A binder for this site on the RBD domain-containing protein from Spirurina has to satisfy mixed chemistry. Aromatic and aliphatic side chains that can be buried lie beside hydroxyl groups and arginines, which need polar partners or access to water. The starting design is a helical minibinder of 92 residues. All structures and mutational effects described here are computed, not measured.

Target sequence: MRANDLIQLQSRYPSMELDRRLEQCSTFNVEYVDEEGRIIETADKVQPLPRQKLHECLDAKLRQWGLSPEYVAFFVENSRTPLPDNCDAGYLAGHRIVVRA

Starting binder sequence: SELRREFEAFVAAVAFALERLEEAGDSPERRRAIIEGIQGMMIKFWLALGIPDPEVEEELEELRDRPEMQRFFREAARRYPEVDFSLFLRNQ

Predicted starting complex, target first:
Amino acid sequence: MRANDLIQLQSRYPSMELDRRLEQCSTFNVEYVDEEGRIIETADKVQPLPRQKLHECLDAKLRQWGLSPEYVAFFVENSRTPLPDNCDAGYLAGHRIVVRA
Amino acid sequence: SELRREFEAFVAAVAFALERLEEAGDSPERRRAIIEGIQGMMIKFWLALGIPDPEVEEELEELRDRPEMQRFFREAARRYPEVDFSLFLRNQ
């Protein structure tokens, strides 16, 4: 199977058209929040390197915030589903990411 | 409804891509490309449908959590451990 077949399948879905618009943005924003959802720290316009994993992209910021990467979870804003920390960070461009310890 | 139809089409697309992964044999470059494509498709589907609206996310979770869908994703994760299906595996 060719890689183009997977790309063509992805473009079939009408709601995935929104992803193309978001893909023009190259950065994402991050908030570290407490248990009540109050913002403790922020990092704006985080720029992932090509194919960089989410946990790699944020490792230095997590350390600056005193967080251990093994004990945090990542969420897109308003979502309750944890992101895989080894997902490609580039897919998060244009989004706000919430870190919870 | 429209979300269920989109979800079922997405699951069919994942199944199709997994068949391509099975056919790739021992080619590391082809296997990596297909795996990255599947993982990107899953992330983009979730971001496109699940995130903008909490009610849509809840409905998507209900579709994901149906026994037949959990069986599909658990079996896929067992057969293809190099693919990360965590977005679609129940972990509540």

In the starting model, the binder's second helix lies against target Tyr91, Thr81 and His95, and its third helix meets the target loop at Ser79, Arg80 and Thr81. Each candidate is made from the incumbent, the best design so far, and compared with it.

The first candidate, E58Q, removes the charge from a third-helix glutamate that only grazes target Arg80. In a word, the predicted effect is neutral. Gln58 is just as peripheral, although the pose shifts and binder Ala13 leaves target Leu9. The charge probably contributes little at this distance, and the starting design stays.

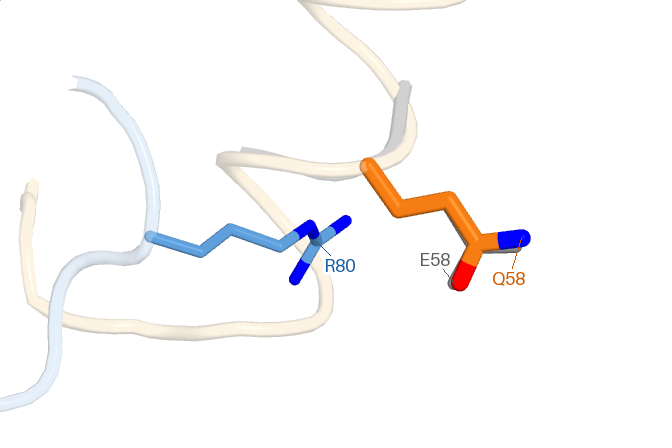
E58Q near target Arg80, with the old binder laid onto the new pose; in close-ups the old side chain is gray, the new one orange and target residues blue. In every panel, a dashed line is a polar contact in that particular model; a bond that most other predictions lack is treated as absent in the text.

G40W/K44A alters the second helix, where Gly40 skims target Gln10 and Tyr91, and Lys44 rests on Tyr91 while forming a salt bridge with target Glu23. With these mutations, predicted binding is compromised. The model finds no reliable placement, and the pair is dropped. An indole may not fit where glycine sat, and alanine cannot replace the lysine's contacts, but the two effects cannot be separated.

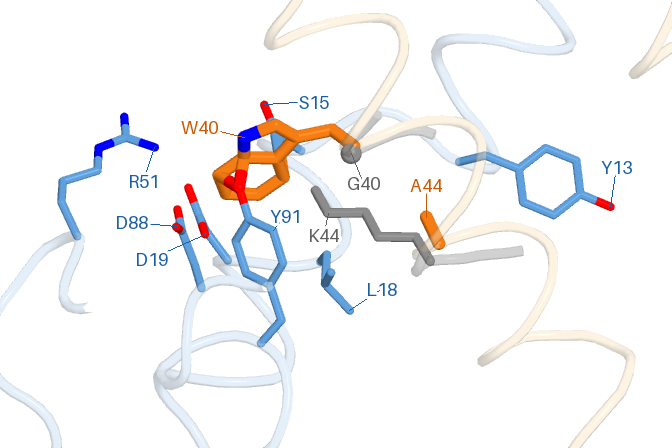
G40W/K44A with target residues including Tyr13, Arg51 and Tyr91.

Next comes L49V/D84E. Leu49, in the second helix, has no persistent target contact, and the loop residue Asp84 brushes target Pro84 and Asn86. The pair does not appreciably change predicted binding. Val49 remains off the interface, while the longer Glu84 settles against both target residues. The loss of binder Ala13's contact with target Leu9 may offset that gain, and neither mutation is kept.

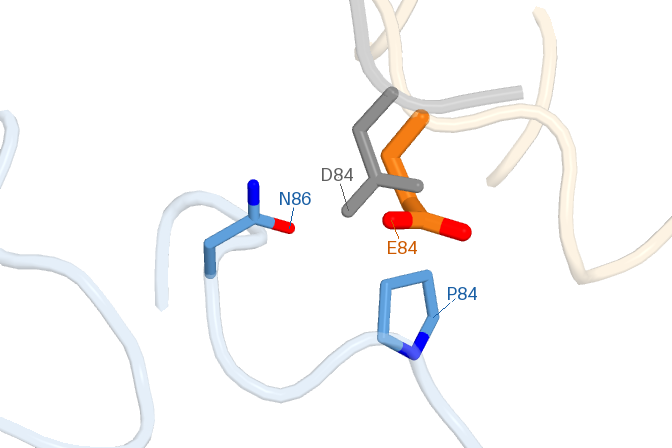
D84E beside target Pro84 and Asn86.

A9Y puts an aromatic ring on the first helix, where alanine lies at the fringe of target Tyr13. It leaves the design an about equally good binder in prediction. Tyr9 makes only glancing contact with target Leu9, so the ring apparently finds little surface to bury. The incumbent stands.

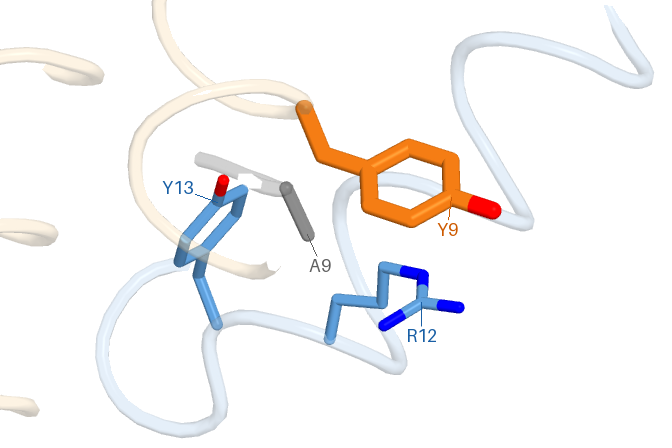
A9Y with target Arg12 and Tyr13.

A17Y/R20W lies further along that helix, where Ala17 grazes target Met1 and Leu6, and Arg20 leans on Met1. The modelled interaction is essentially unaffected. Neither ring keeps a lasting target contact, and binder Ala13 again leaves target Leu9. These first-helix contacts seem dispensable, and the pair is set aside.

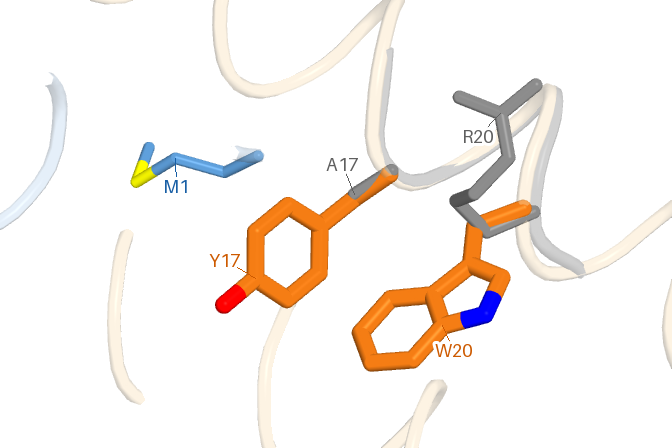
A17Y/R20W with target Met1, the old binder laid onto the new pose.

K44E/W46F/L49V changes the second helix at Lys44, which contacts target Glu23 and Tyr91, at Trp46, which rests on target Thr81, and at the noncontacting Leu49. With these mutations, the binder is predicted to hold the target more firmly. In a shifted pose, Glu44 lies against target Tyr13, Ser15 and Tyr91 and hydrogen-bonds to the side chain and backbone of Ser15. Phe46 retains Thr81, and Val49 stays away from the target. New polar partners and a smaller ring are both plausible causes, although this candidate isolates neither. It becomes the incumbent.

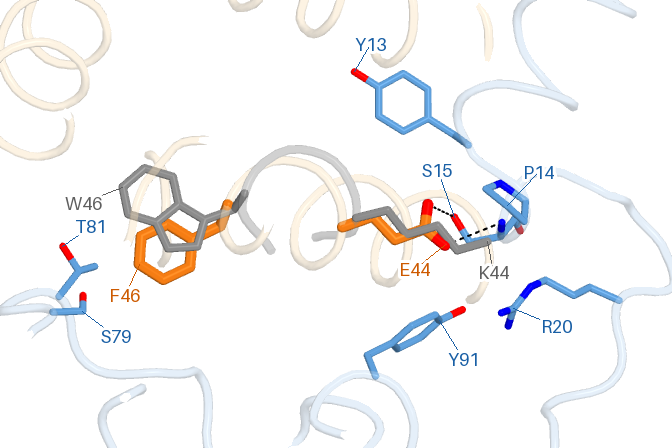
K44E/W46F with target residues including Tyr13, Ser15, Thr81 and Tyr91.

In F10V/I51L/E57M, Phe10 is marginally in touch with target Tyr13, and the loop residue Ile51 with target Ser79 and His95. Glu57, in the third helix, hydrogen-bonds to target Ser79 and Thr81 and to the backbone of Arg80 and Thr81. The predicted outcome is, in short, far worse. No dependable pose emerges, and the set is rejected. Methionine cannot reproduce the carboxylate's hydrogen bonds, which makes E57M a likely cause, though the other mutations may contribute.

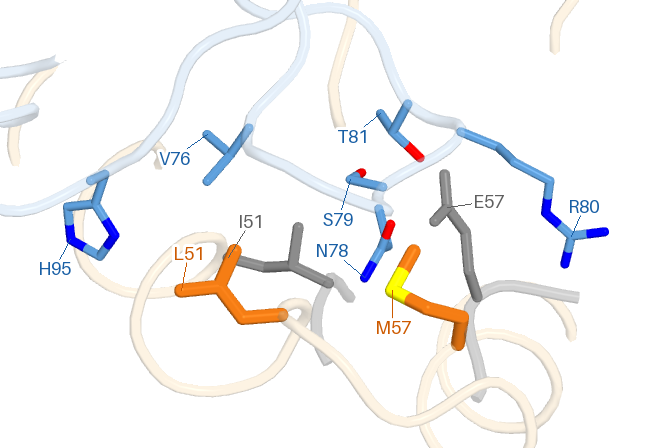
E57M/I51L with target Val76, Asn78, Ser79, Arg80, Thr81 and His95.

A13E introduces a charge on the first helix, where alanine now sits against target Tyr13. With this mutation, binding would probably be improved. Glu13 itself makes no sustained contact, and as the pose shifts, binder Ile43 leaves target Cys87 and binder Leu47 leaves target His95. The contacts do not explain the gain, but A13E is carried forward.

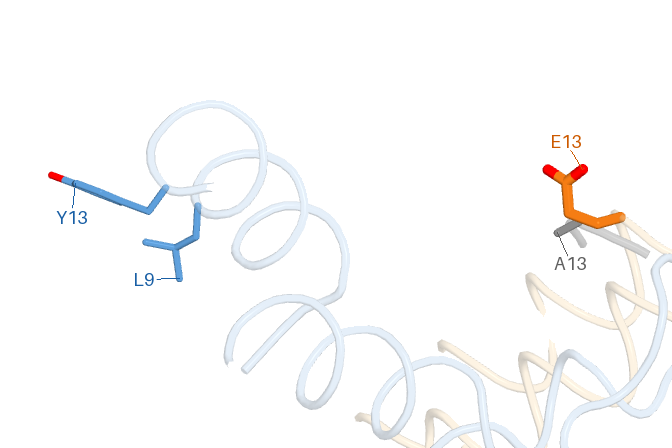
A13E with target Leu9 and Tyr13.

The next candidate, F46W, restores the original tryptophan where phenylalanine now nestles against target Thr81 and Leu83. It greatly hurts predicted binding. Trp46 keeps Thr81 but not Leu83, and the binder moves. Binder Ile43 regains target Cys87 and binder Glu61 hydrogen-bonds to Thr81, without making up the deficit. The smaller ring probably fits this surface better, which suggests that W46F contributed to the earlier gain. Phe46 stays.

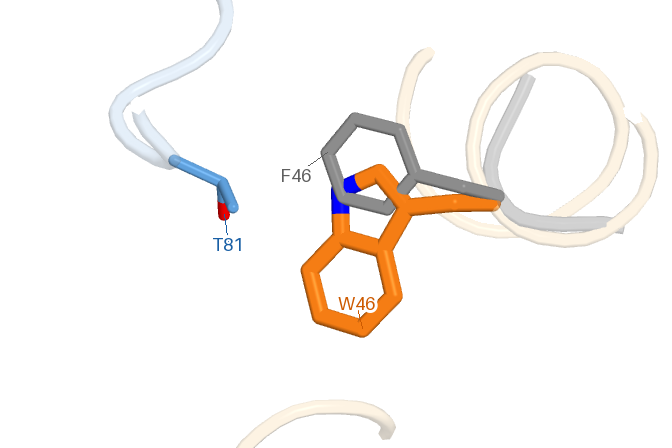
F46W with target Thr81, the old binder laid onto the new pose.

D84E is now tested alone, with Asp84 lying against target Pro84 and Asn86. It leaves the design a stronger binder in prediction and joins the incumbent. The pose adjusts, and Glu84 contacts Pro84 but no longer Asn86, so the contacts offer no clear explanation. Because the same mutation gave no advantage alongside L49V in the starting design, its value appears to depend on the surrounding sequence and pose.

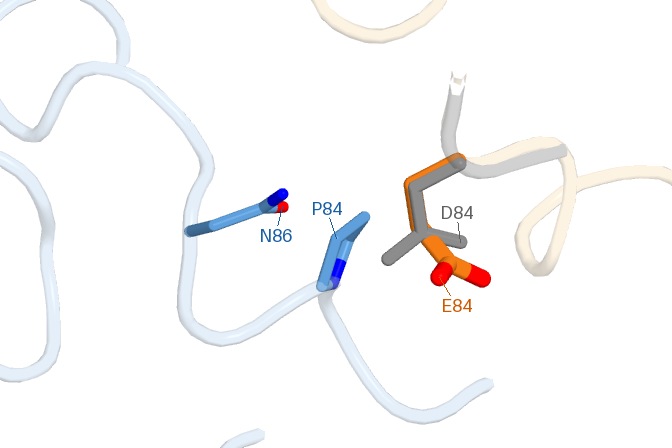
D84E with target Pro84 and Asn86, the old binder laid onto the new pose.

E58Q returns on this background, where Glu58 is still only just within reach of target Arg80. The predicted interaction is largely unaffected. Gln58 hydrogen-bonds to Arg80, but such a bond may merely replace bonds to water and a loose charge attraction. Glu58 is retained.

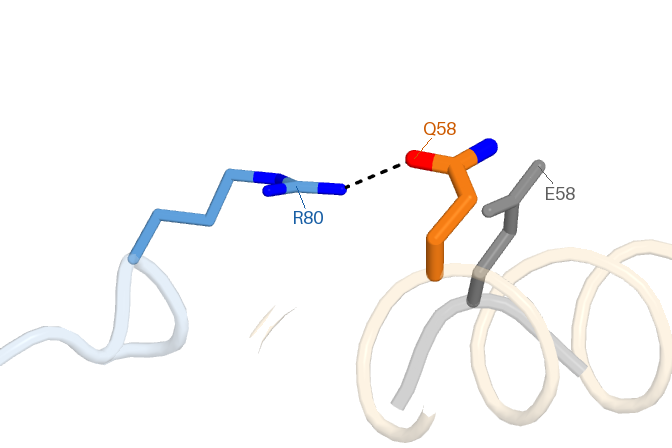
E58Q beside target Arg80.

D65N neutralizes a third-helix aspartate with no regular target partner. With it, the binder is expected to hold the target about as firmly as before. The pose shifts, but Asn65 also stays clear of the target, which probably explains the indifference. The incumbent is unchanged.

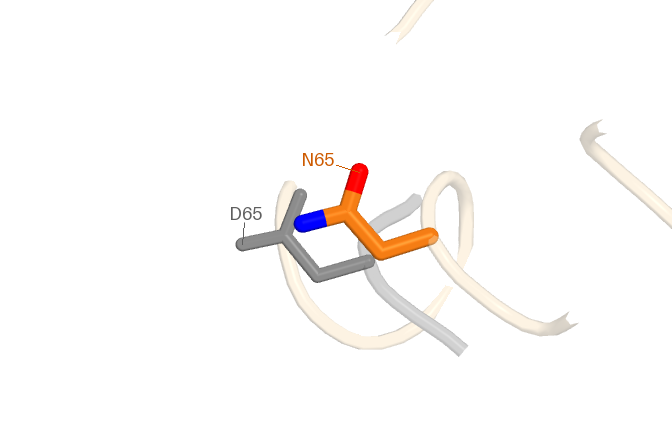
D65N, with no target residue close enough to be drawn.

E44R/S86G reverses the charge of Glu44, whose contact in the current pose is target Tyr91, and removes the side chain of Ser86, a loop residue skirting target Pro84. The prediction can be summed up as worse. Arg44 still reaches Tyr91, but Gly86 loses touch with the target. In the altered pose, binder Phe46 leaves target Leu83 and binder Leu47 leaves Tyr91. This loss of nonpolar packing could reflect the charge reversal, a more flexible loop, or both. The pair is discarded.

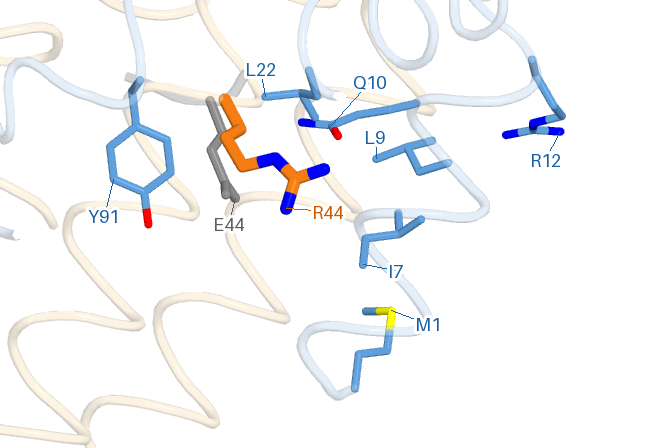
E44R with target residues including Gln10, Arg12 and Tyr91.

I38L swaps isomers at a second-helix position that does not engage the target. Binding would probably be almost untouched. Leu38 likewise has no stable contact, consistent with a conservative change away from the interface, and Ile38 is kept.

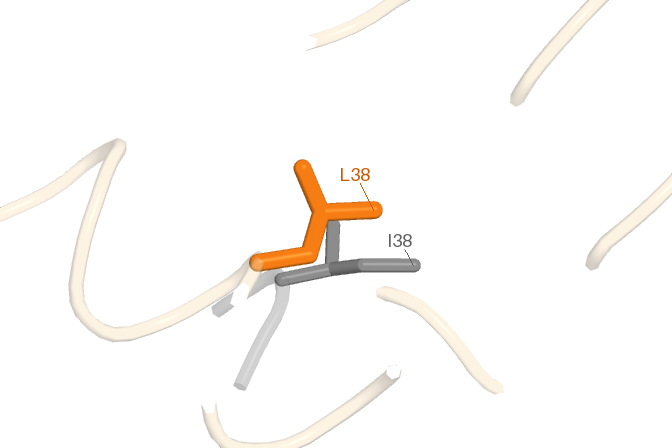
I38L, with no target residue close enough to be drawn.

E13L/E44I replaces two glutamates with aliphatic residues. Glu13 lightly touches target Tyr13, and Glu44 lies on target Tyr91. The pair severely hurts predicted binding. It yields no trustworthy pose and is rejected. These positions may favor polar side chains despite their aromatic neighbors, though either mutation could be responsible.

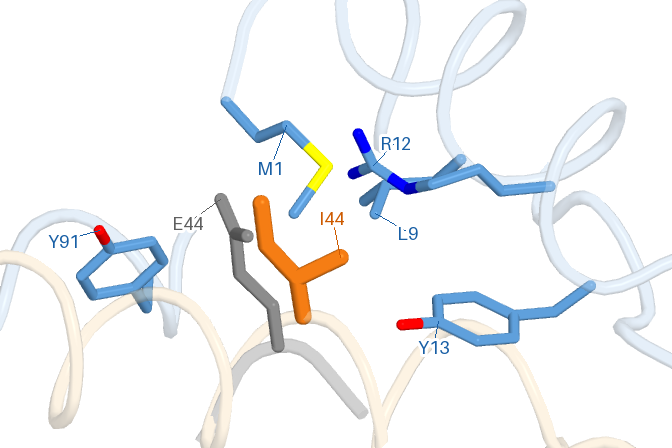
E44I with target residues including Tyr13 and Tyr91, the variant laid onto the earlier design's pose.

E44W/F46Q places an indole where Glu44 meets target Tyr91, and an amide where Phe46 covers target Thr81 and Leu83. It leaves the design a much weaker binder in prediction. The complex cannot be modelled with confidence, and the incumbent stays. Glutamine is probably a poor substitute for a ring against leucine, and tryptophan may be too bulky at position 44, but their shares are unresolved.

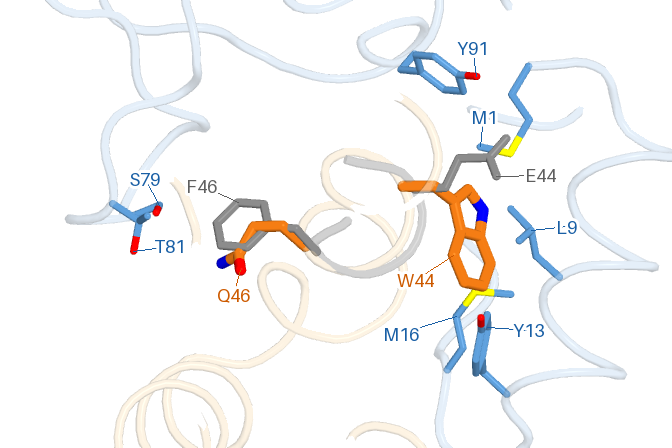
E44W/F46Q with target residues including Ser79, Thr81 and Tyr91, the variant laid onto the earlier design's pose.

E61L/D65N removes two charges from the third helix, where Glu61 forms a salt bridge with target Arg80 and Asp65 has no partner. The predicted interaction benefits, and both mutations are kept. Leu61 lies along Arg80, Asn65 remains out of contact, and binder Pro52 leaves target Asn78 as the pose shifts. Since D65N alone was neutral on this incumbent, E61L is the likely source of the gain. Leucine can shield the arginine's aliphatic stem, which may be worth more than an exposed salt bridge.

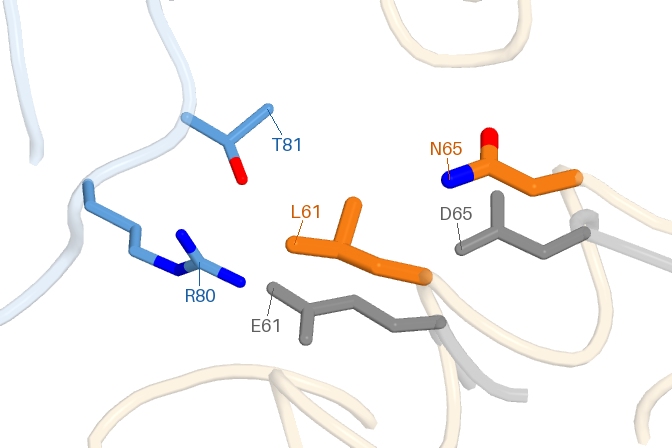
E61L/D65N with target Arg80 and Thr81.

This candidate is the best overall, carrying A13E/K44E/W46F/L49V/E61L/D65N/D84E. It has a confidently modelled interface and is predicted to bind far better than the starting design.

Final binder sequence: SELRREFEAFVAEVAFALERLEEAGDSPERRRAIIEGIQGMMIEFFLAVGIPDPEVEEELLELRNRPEMQRFFREAARRYPEVEFSLFLRNQ

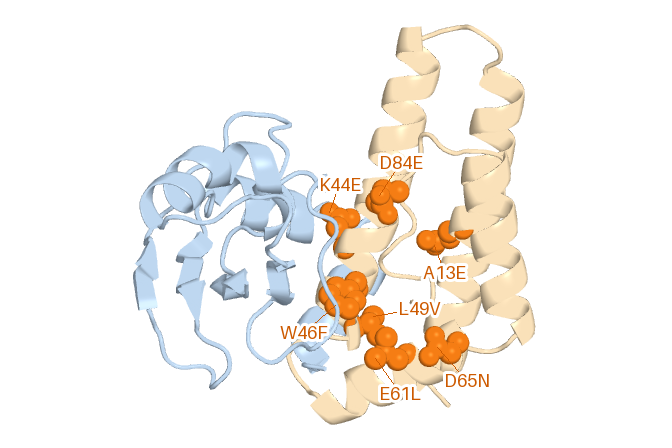
The final complex, with the target pale blue, the binder pale orange and side chains that differ from the start shown as orange spheres.

The predictions favor a binder that combines well-fitted nonpolar packing with polar recognition of the target loop. Position 46 gives the clearest packing requirement, preferring phenylalanine to tryptophan against target Thr81 and Leu83. Binder Ile43, Glu44 and Leu47 gather around target Tyr91, with Leu47 also reaching His95, while binder Ile51 covers target Val76 and Ser79. Binder Glu57 supplies a carboxylate to the loop's hydroxyls and backbone. Target Arg80 takes a leucine from position 61 and, in the final model, a salt bridge from binder Glu58. At the edges, binder Glu84 and Leu87 meet target Pro84, and binder Glu36 pairs with target Arg51, which also has the like-charged binder Arg32 nearby.

Glutamate is favored at positions 13 and 84, although the contacts do not show why. The clearest mutation to avoid is F46W. Glutamine at 46, methionine at 57, tryptophan at 40, and alanine, arginine, isoleucine or tryptophan at 44 all appear in disfavored candidates, but only alongside other mutations. Extra aromatic bulk on the first helix and conservative changes away from the interface bring no clear predicted benefit.